Researcher: The target is a DUF1284 domain-containing protein from Candidatus Glassbacteria, or possibly one domain of it.

Target: MTELLRIKPHHLLDIIRDFGAGVVHQPHPYGHAVHRIARIVKEHPETVFELTAGADSICAPCRNLVESRCTDTTTSPGREVSKESWNRTIDGRIFERLGLAEGEKISALEFCRLASLRLGDLFTLYAEVEQSKTSLRRENLERGLKEYLERANPGKR

Starting minibinder: QESYFATVEQLLRYARASENPEMEEKIREIRRELEERNGLSEENQIEFMAAIYKALEREFGFDDFFN

The predicted pose of the binder on its target:
Amino acid sequence: MTELLRIKPHHLLDIIRDFGAGVVHQPHPYGHAVHRIARIVKEHPETVFELTAGADSICAPCRNLVESRCTDTTTSPGREVSKESWNRTIDGRIFERLGLAEGEKISALEFCRLASLRLGDLFTLYAEVEQSKTSLRRENLERGLKEYLERANPGKR
Amino acid sequence: QESYFATVEQLLRYARASENPEMEEKIREIRRELEERNGLSEENQIEFMAAIYKALEREFGFDDFFN
């Protein structure tokens, strides 16, 4: 009955990173659904997602999504490149490190548990990105993962 | 309603955490311009903010999820 939500691995990590940064996601001018999906991830850690390297539930209402492909660009690797291509590169590395695959179903909580154990060195994950930016991302992601996992298991020390 | 002012406040915090005073100054200019646009259509504010996100990315390396 309930439609299965789909998420790119890096979108889930970025939501958790943003929680670690104290971000409360607002409606975005591109119209994508990060604010709705982030609320679900925060409030319902047991929510099951289908993992994808393609367009996901965040992308679905985005004005930059045309024929199931992101038409936006990014400068994350120090030059302007296709977000579609860059995100596939990053998501592929995450899939490999976590031992997960496209089409696999996993809860937000279990995904974060695997990430805390297996994601490894962010500087090699984001090898093309300026080190100061990756250092900040690591700080926020580590904080976000810690707080998220602690909230799910409040009795554990 | 007025969610873009909340967005600007988060961008200011991000610029401070990044210790980037040029970005912080730019975001303060953006807030002033958004205030001038407050009585305009939601569509106008959406297009303004979308252009601003792209400009911040190009000028300072800012990303959609505060990358």

What is the site like?

Modeller: The binder's first and third helices meet the target loop from V23 to Y30. The third also reaches the target's polar stretch from D72 to S76, and the tail lies near target H11 and D14. All structures and outcomes here are model predictions, not measurements, and real binding may differ.

Researcher: How does binding shift, if at all, with A to N at position 50 and Y to R at position 53?

Modeller: It is predicted to shift downward. In the third helix, A50 rests on target Y30, and Y53 on target H28 and P29. Polar replacements may suit those rings poorly, but the variant has no reliable pose, and neither edit can be singled out.

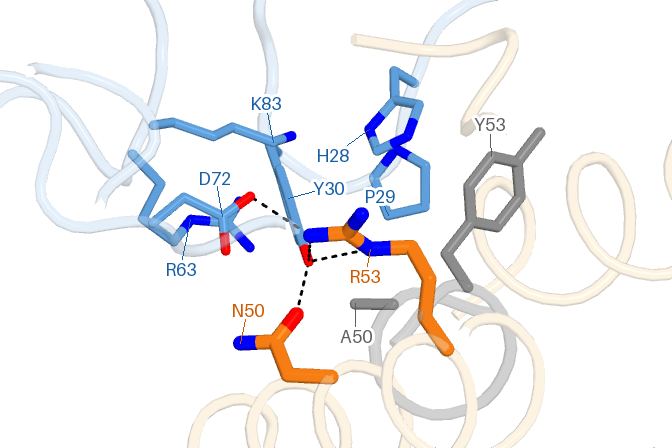
A50N and Y53R near target H28, P29 and Y30, with old side chains gray, new ones orange and target residues blue. These views use one predicted model apiece and draw its polar contacts as dashes; the text follows the consensus of the predictions, so the two can differ.

Researcher: Is binding lost with A to P at position 6?

Modeller: No, it is predicted to be preserved. Both residues touch target Q26, and proline may be tolerated this early in the first helix. The starting design remains the baseline.

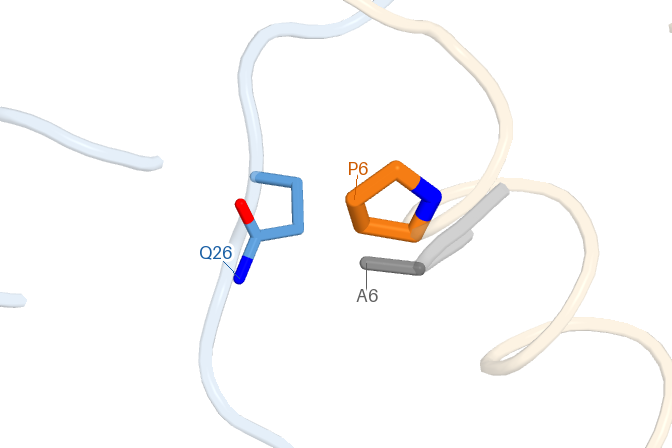
A6P beside target Q26.

Researcher: Might I to T at position 46 make this a weaker binder?

Modeller: Not weaker; much stronger, in the prediction. Threonine keeps isoleucine's branched shape but is smaller and more polar. Both sit against target P29 from the third helix, so the contacts don't explain the gain. This variant becomes the baseline.

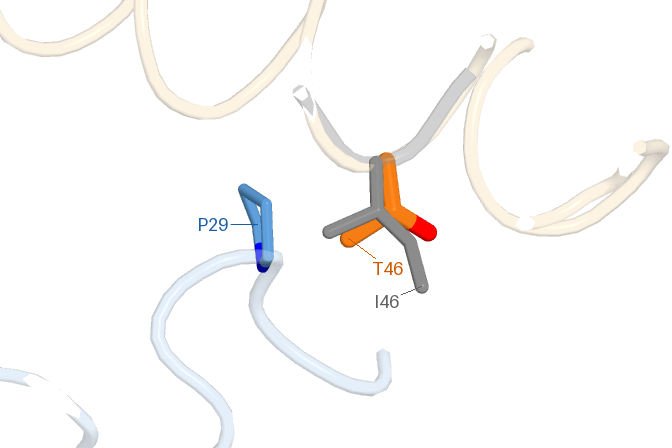
I46T beside target P29.

Researcher: How would you categorise the effect on affinity of E to D at both positions 47 and 57?

Modeller: Predicted to be affinity-enhancing. Position 47 keeps its salt bridge to target R63. The shorter D57 retains backbone hydrogen bonds with target T75, trades a hydrogen bond to T74 for another to T75, and no longer sits near the like charge of target D72. That may ease repulsion, though neither edit is isolated. Both enter the baseline.

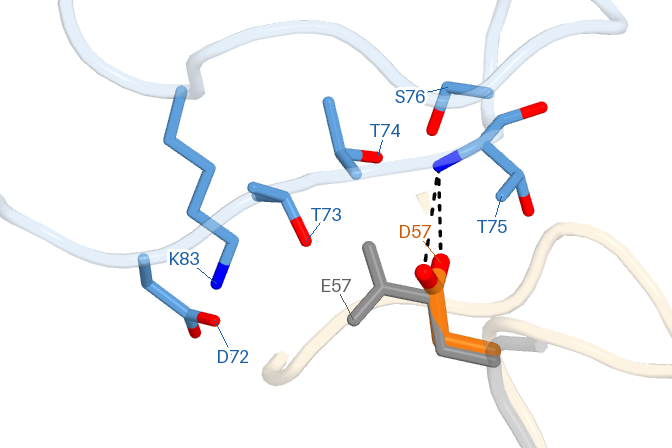
E57D near target D72, T74 and T75.

Researcher: Do T to F at position 7 and M to A at position 49 weaken the binder?

Modeller: Yes, the model has it weaker. T7 only grazes target Q26, whereas F7 meets target P29, which A49 still touches in methionine's place. However, binder Y4, A6 and Q10 lose packing on that loop, suggesting the first helix sits less well.

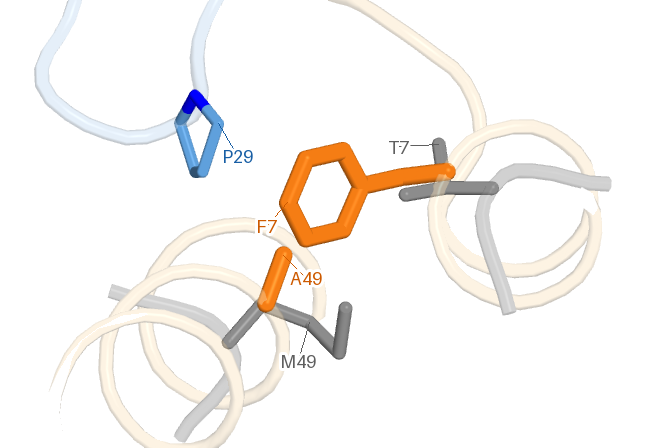
T7F and M49A around target P29, with the old binder overlaid on the new pose.

Researcher: Does Q to R at position 10 reduce affinity?

Modeller: Yes, predicted affinity falls sharply. Both residues lie against target V23, but only glutamine hydrogen-bonds to the backbone of target V24. Its amide probably anchors the first helix in a way the longer, charged arginine does not.

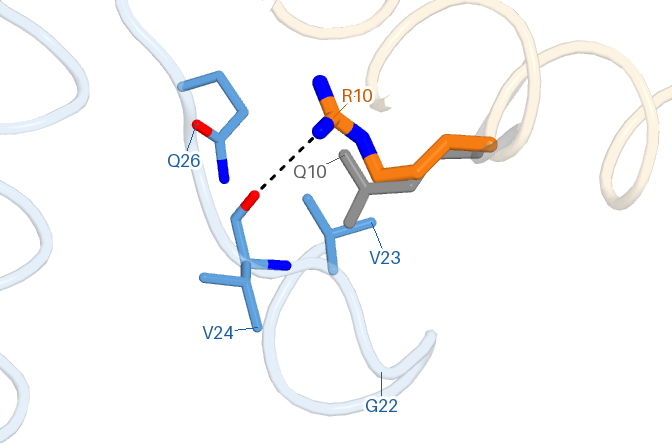
Q10R near target V23 and V24.

Researcher: Which way, if any, does binding shift with M to A at position 49 alone?

Modeller: Downward, in the model. Methionine covers target P29, which alanine now scarcely reaches. Binder Y4, A6 and Q10 lose the same packing as when F7 accompanies this edit, so M49 probably helps seat the neighbouring helix too.

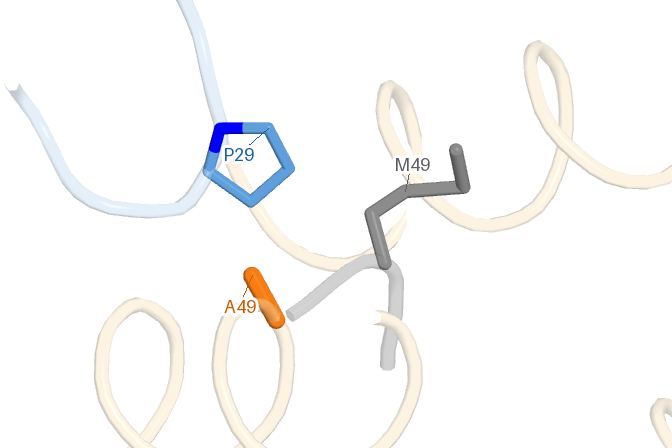
M49A beside target P29.

Researcher: Is binding lost with A to P at position 6 plus M to A at position 49?

Modeller: Yes, a steep decline is predicted. Position 6 leaves target Q26, and A49 only brushes target P29. Binder T46 also loses P29, and D57 its backbone hydrogen bonds with target T75. Proline may be harder to accommodate without methionine's support.

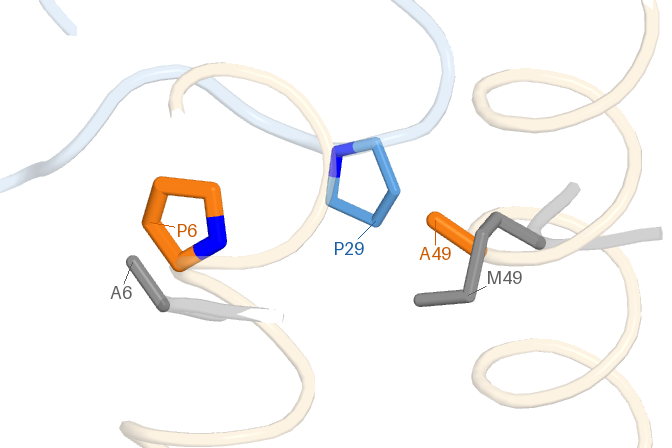
A6P and M49A with target P29, the old binder overlaid on the new pose.

Researcher: I wonder whether K to G at position 54 makes a weaker binder.

Modeller: Yes, a far weaker one is expected. Lysine forms a salt bridge with target D72 and hydrogen bonds with target T73. Glycine loses these, only skimming target Y30, and may also loosen the third helix.

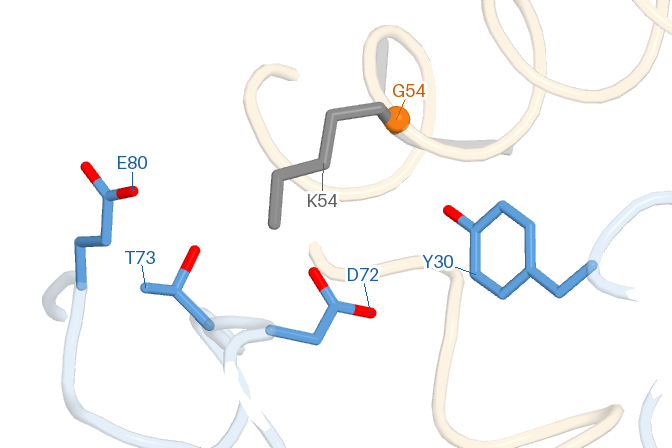
K54G near target Y30, D72 and T73.

Researcher: Is S to H at position 18 affinity-enhancing, affinity-reducing or neutral?

Modeller: Strongly affinity-reducing, as modelled. Serine, late in the first helix, hardly meets target L136. Histidine packs against it, but binder Y14 loses its own contact there, so the added bulk may displace a better partner.

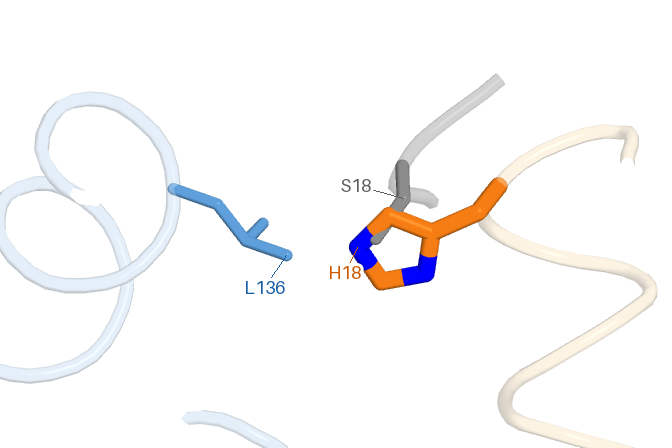
S18H beside target L136.

Researcher: Does Y to K at position 4 make this a weaker binder?

Modeller: Yes, predicted to be much weaker. The tyrosine ring lies on target P29, a pairing that suits proline, while lysine finds no stable partner. Binder Q10, Y14 and T46 also lose packing, suggesting the ring helps position both helices.

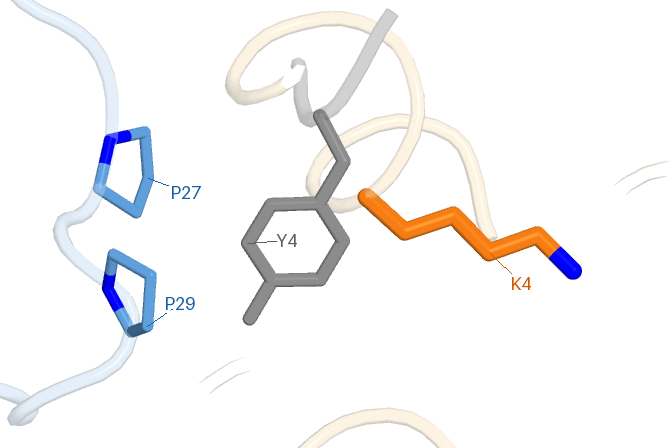
Y4K near target P27 and P29.

Researcher: Does affinity fall with Q to H at position 10 and F to L at position 66?

Modeller: Yes, computed affinity drops greatly. Both positions lose target V23, and the hydrogen bond to target V24 disappears. H10 just grazes target Q26, and L66, in the tail, target H28. This fits a need for glutamine, but either edit could be responsible.

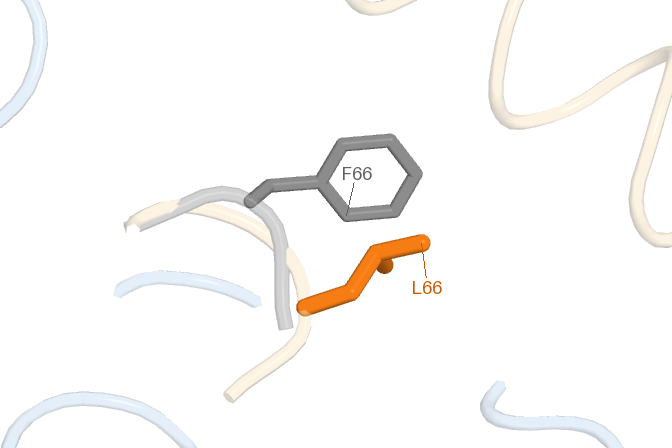
F66L with the old binder overlaid on the new pose and no target residue close enough to draw.

Researcher: How does binding shift, if at all, with R to S at position 58 and F to Y at position 65?

Modeller: Far downward, in the prediction. Serine gives up arginine's salt bridge with target E80 and scarcely touches target T75. Tyrosine packs against target R17 and D18, which phenylalanine only brushes in the baseline. More contact evidently need not help, though the edits' effects can't be separated.

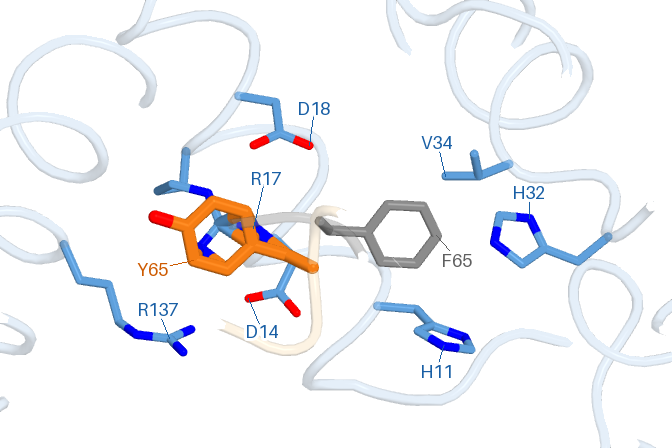
F65Y near target D14, R17, D18 and R137.

Researcher: Is binding lost with F to E at position 65?

Modeller: No, a gain is predicted. In place of the ring's glancing contacts, glutamate forms salt bridges with target R17 and R137, and its backbone hydrogen-bonds to target H10 and H11. Binder D63 also gains a salt bridge with target K83. These seem to outweigh the nearby negative charge of target D14 and the loss of binder R58's bridge to E80. E65 joins the baseline.

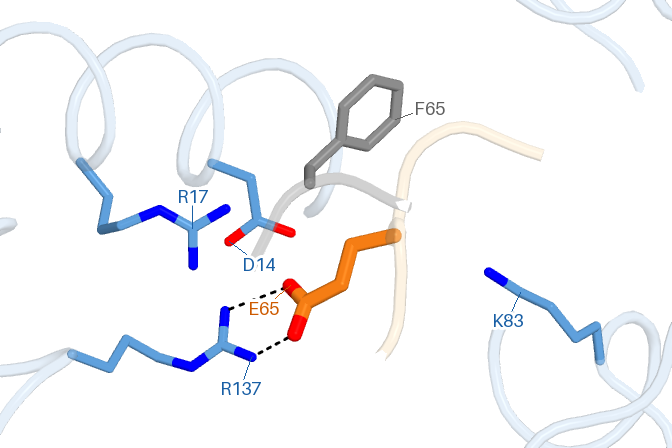
F65E near target D14, R17 and R137, with the old binder overlaid on the new pose.

Researcher: Might T to F at position 7, alone, weaken the binder?

Modeller: Not weaker, just about equivalent in the model. Threonine barely reaches target Q26, while phenylalanine covers target Q26, H28 and P29. Binder Y14 and A17 lose target L136, however, and Y53 loses P29, so gains and losses may cancel. The baseline keeps T7.

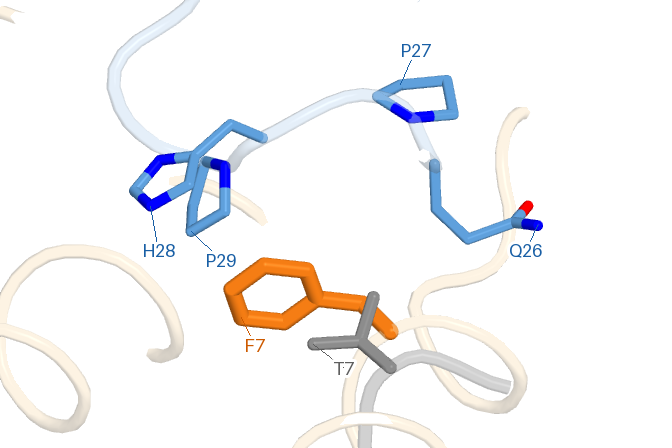
T7F against target Q26, H28 and P29.

Researcher: How would you categorise A to P at position 6 on this baseline?

Modeller: Affinity-neutral, by prediction. Proline preserves alanine's contact with target Q26, and only tail contacts change. It again seems tolerated with M49 present, but is not carried forward.

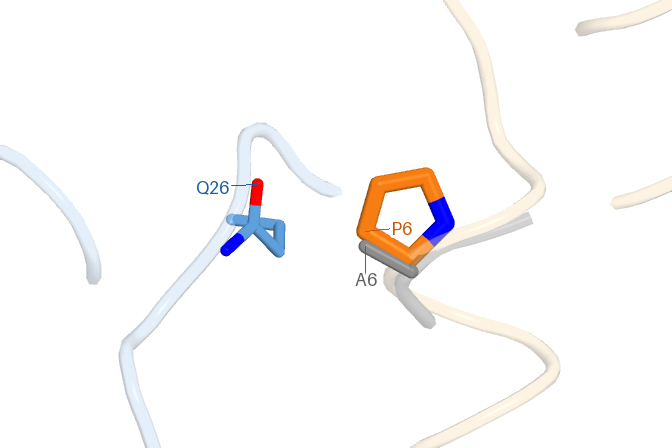
A6P beside target Q26.

Researcher: Which design is best overall?

Modeller: The one with I to T at position 46, E to D at positions 47 and 57, and F to E at position 65. It is predicted to bind far better than the start, with a confidently modelled interface.

Final design: QESYFATVEQLLRYARASENPEMEEKIREIRRELEERNGLSEENQTDFMAAIYKALDREFGFDDEFN

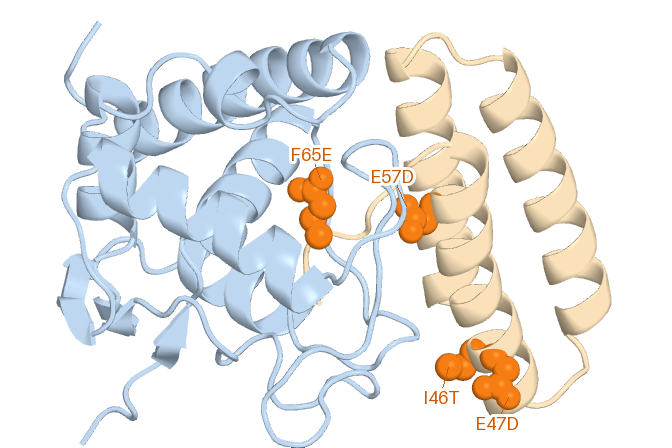
The whole final complex, with the target pale blue, the binder pale orange and side chains that differ from the start as orange spheres.

Researcher: What does this target want from a binder?

Modeller: Around target P29, the predictions favor an aromatic ring at binder position 4, a long nonpolar side chain at 49 and threonine at 46, with A50 and Y53 retained near target Y30. They favor glutamine at 10 for the backbone of target V24, and a small residue at 18, leaving target L136 to binder Y14.

Elsewhere they favor matched charges: lysine at 54 for target D72, and glutamate at 65 for target R17 and R137. Aspartates at 47 and 57, facing target R63 and T75, are favored as a pair. Binder F66 ends up nestled among target H11, I15, V34 and I58, though its contribution is not isolated.

The predictions argue against trimming M49 or K54, putting a long positive side chain at 4 or 10, and adding bulk at 18, where a new contact comes at the cost of an existing one.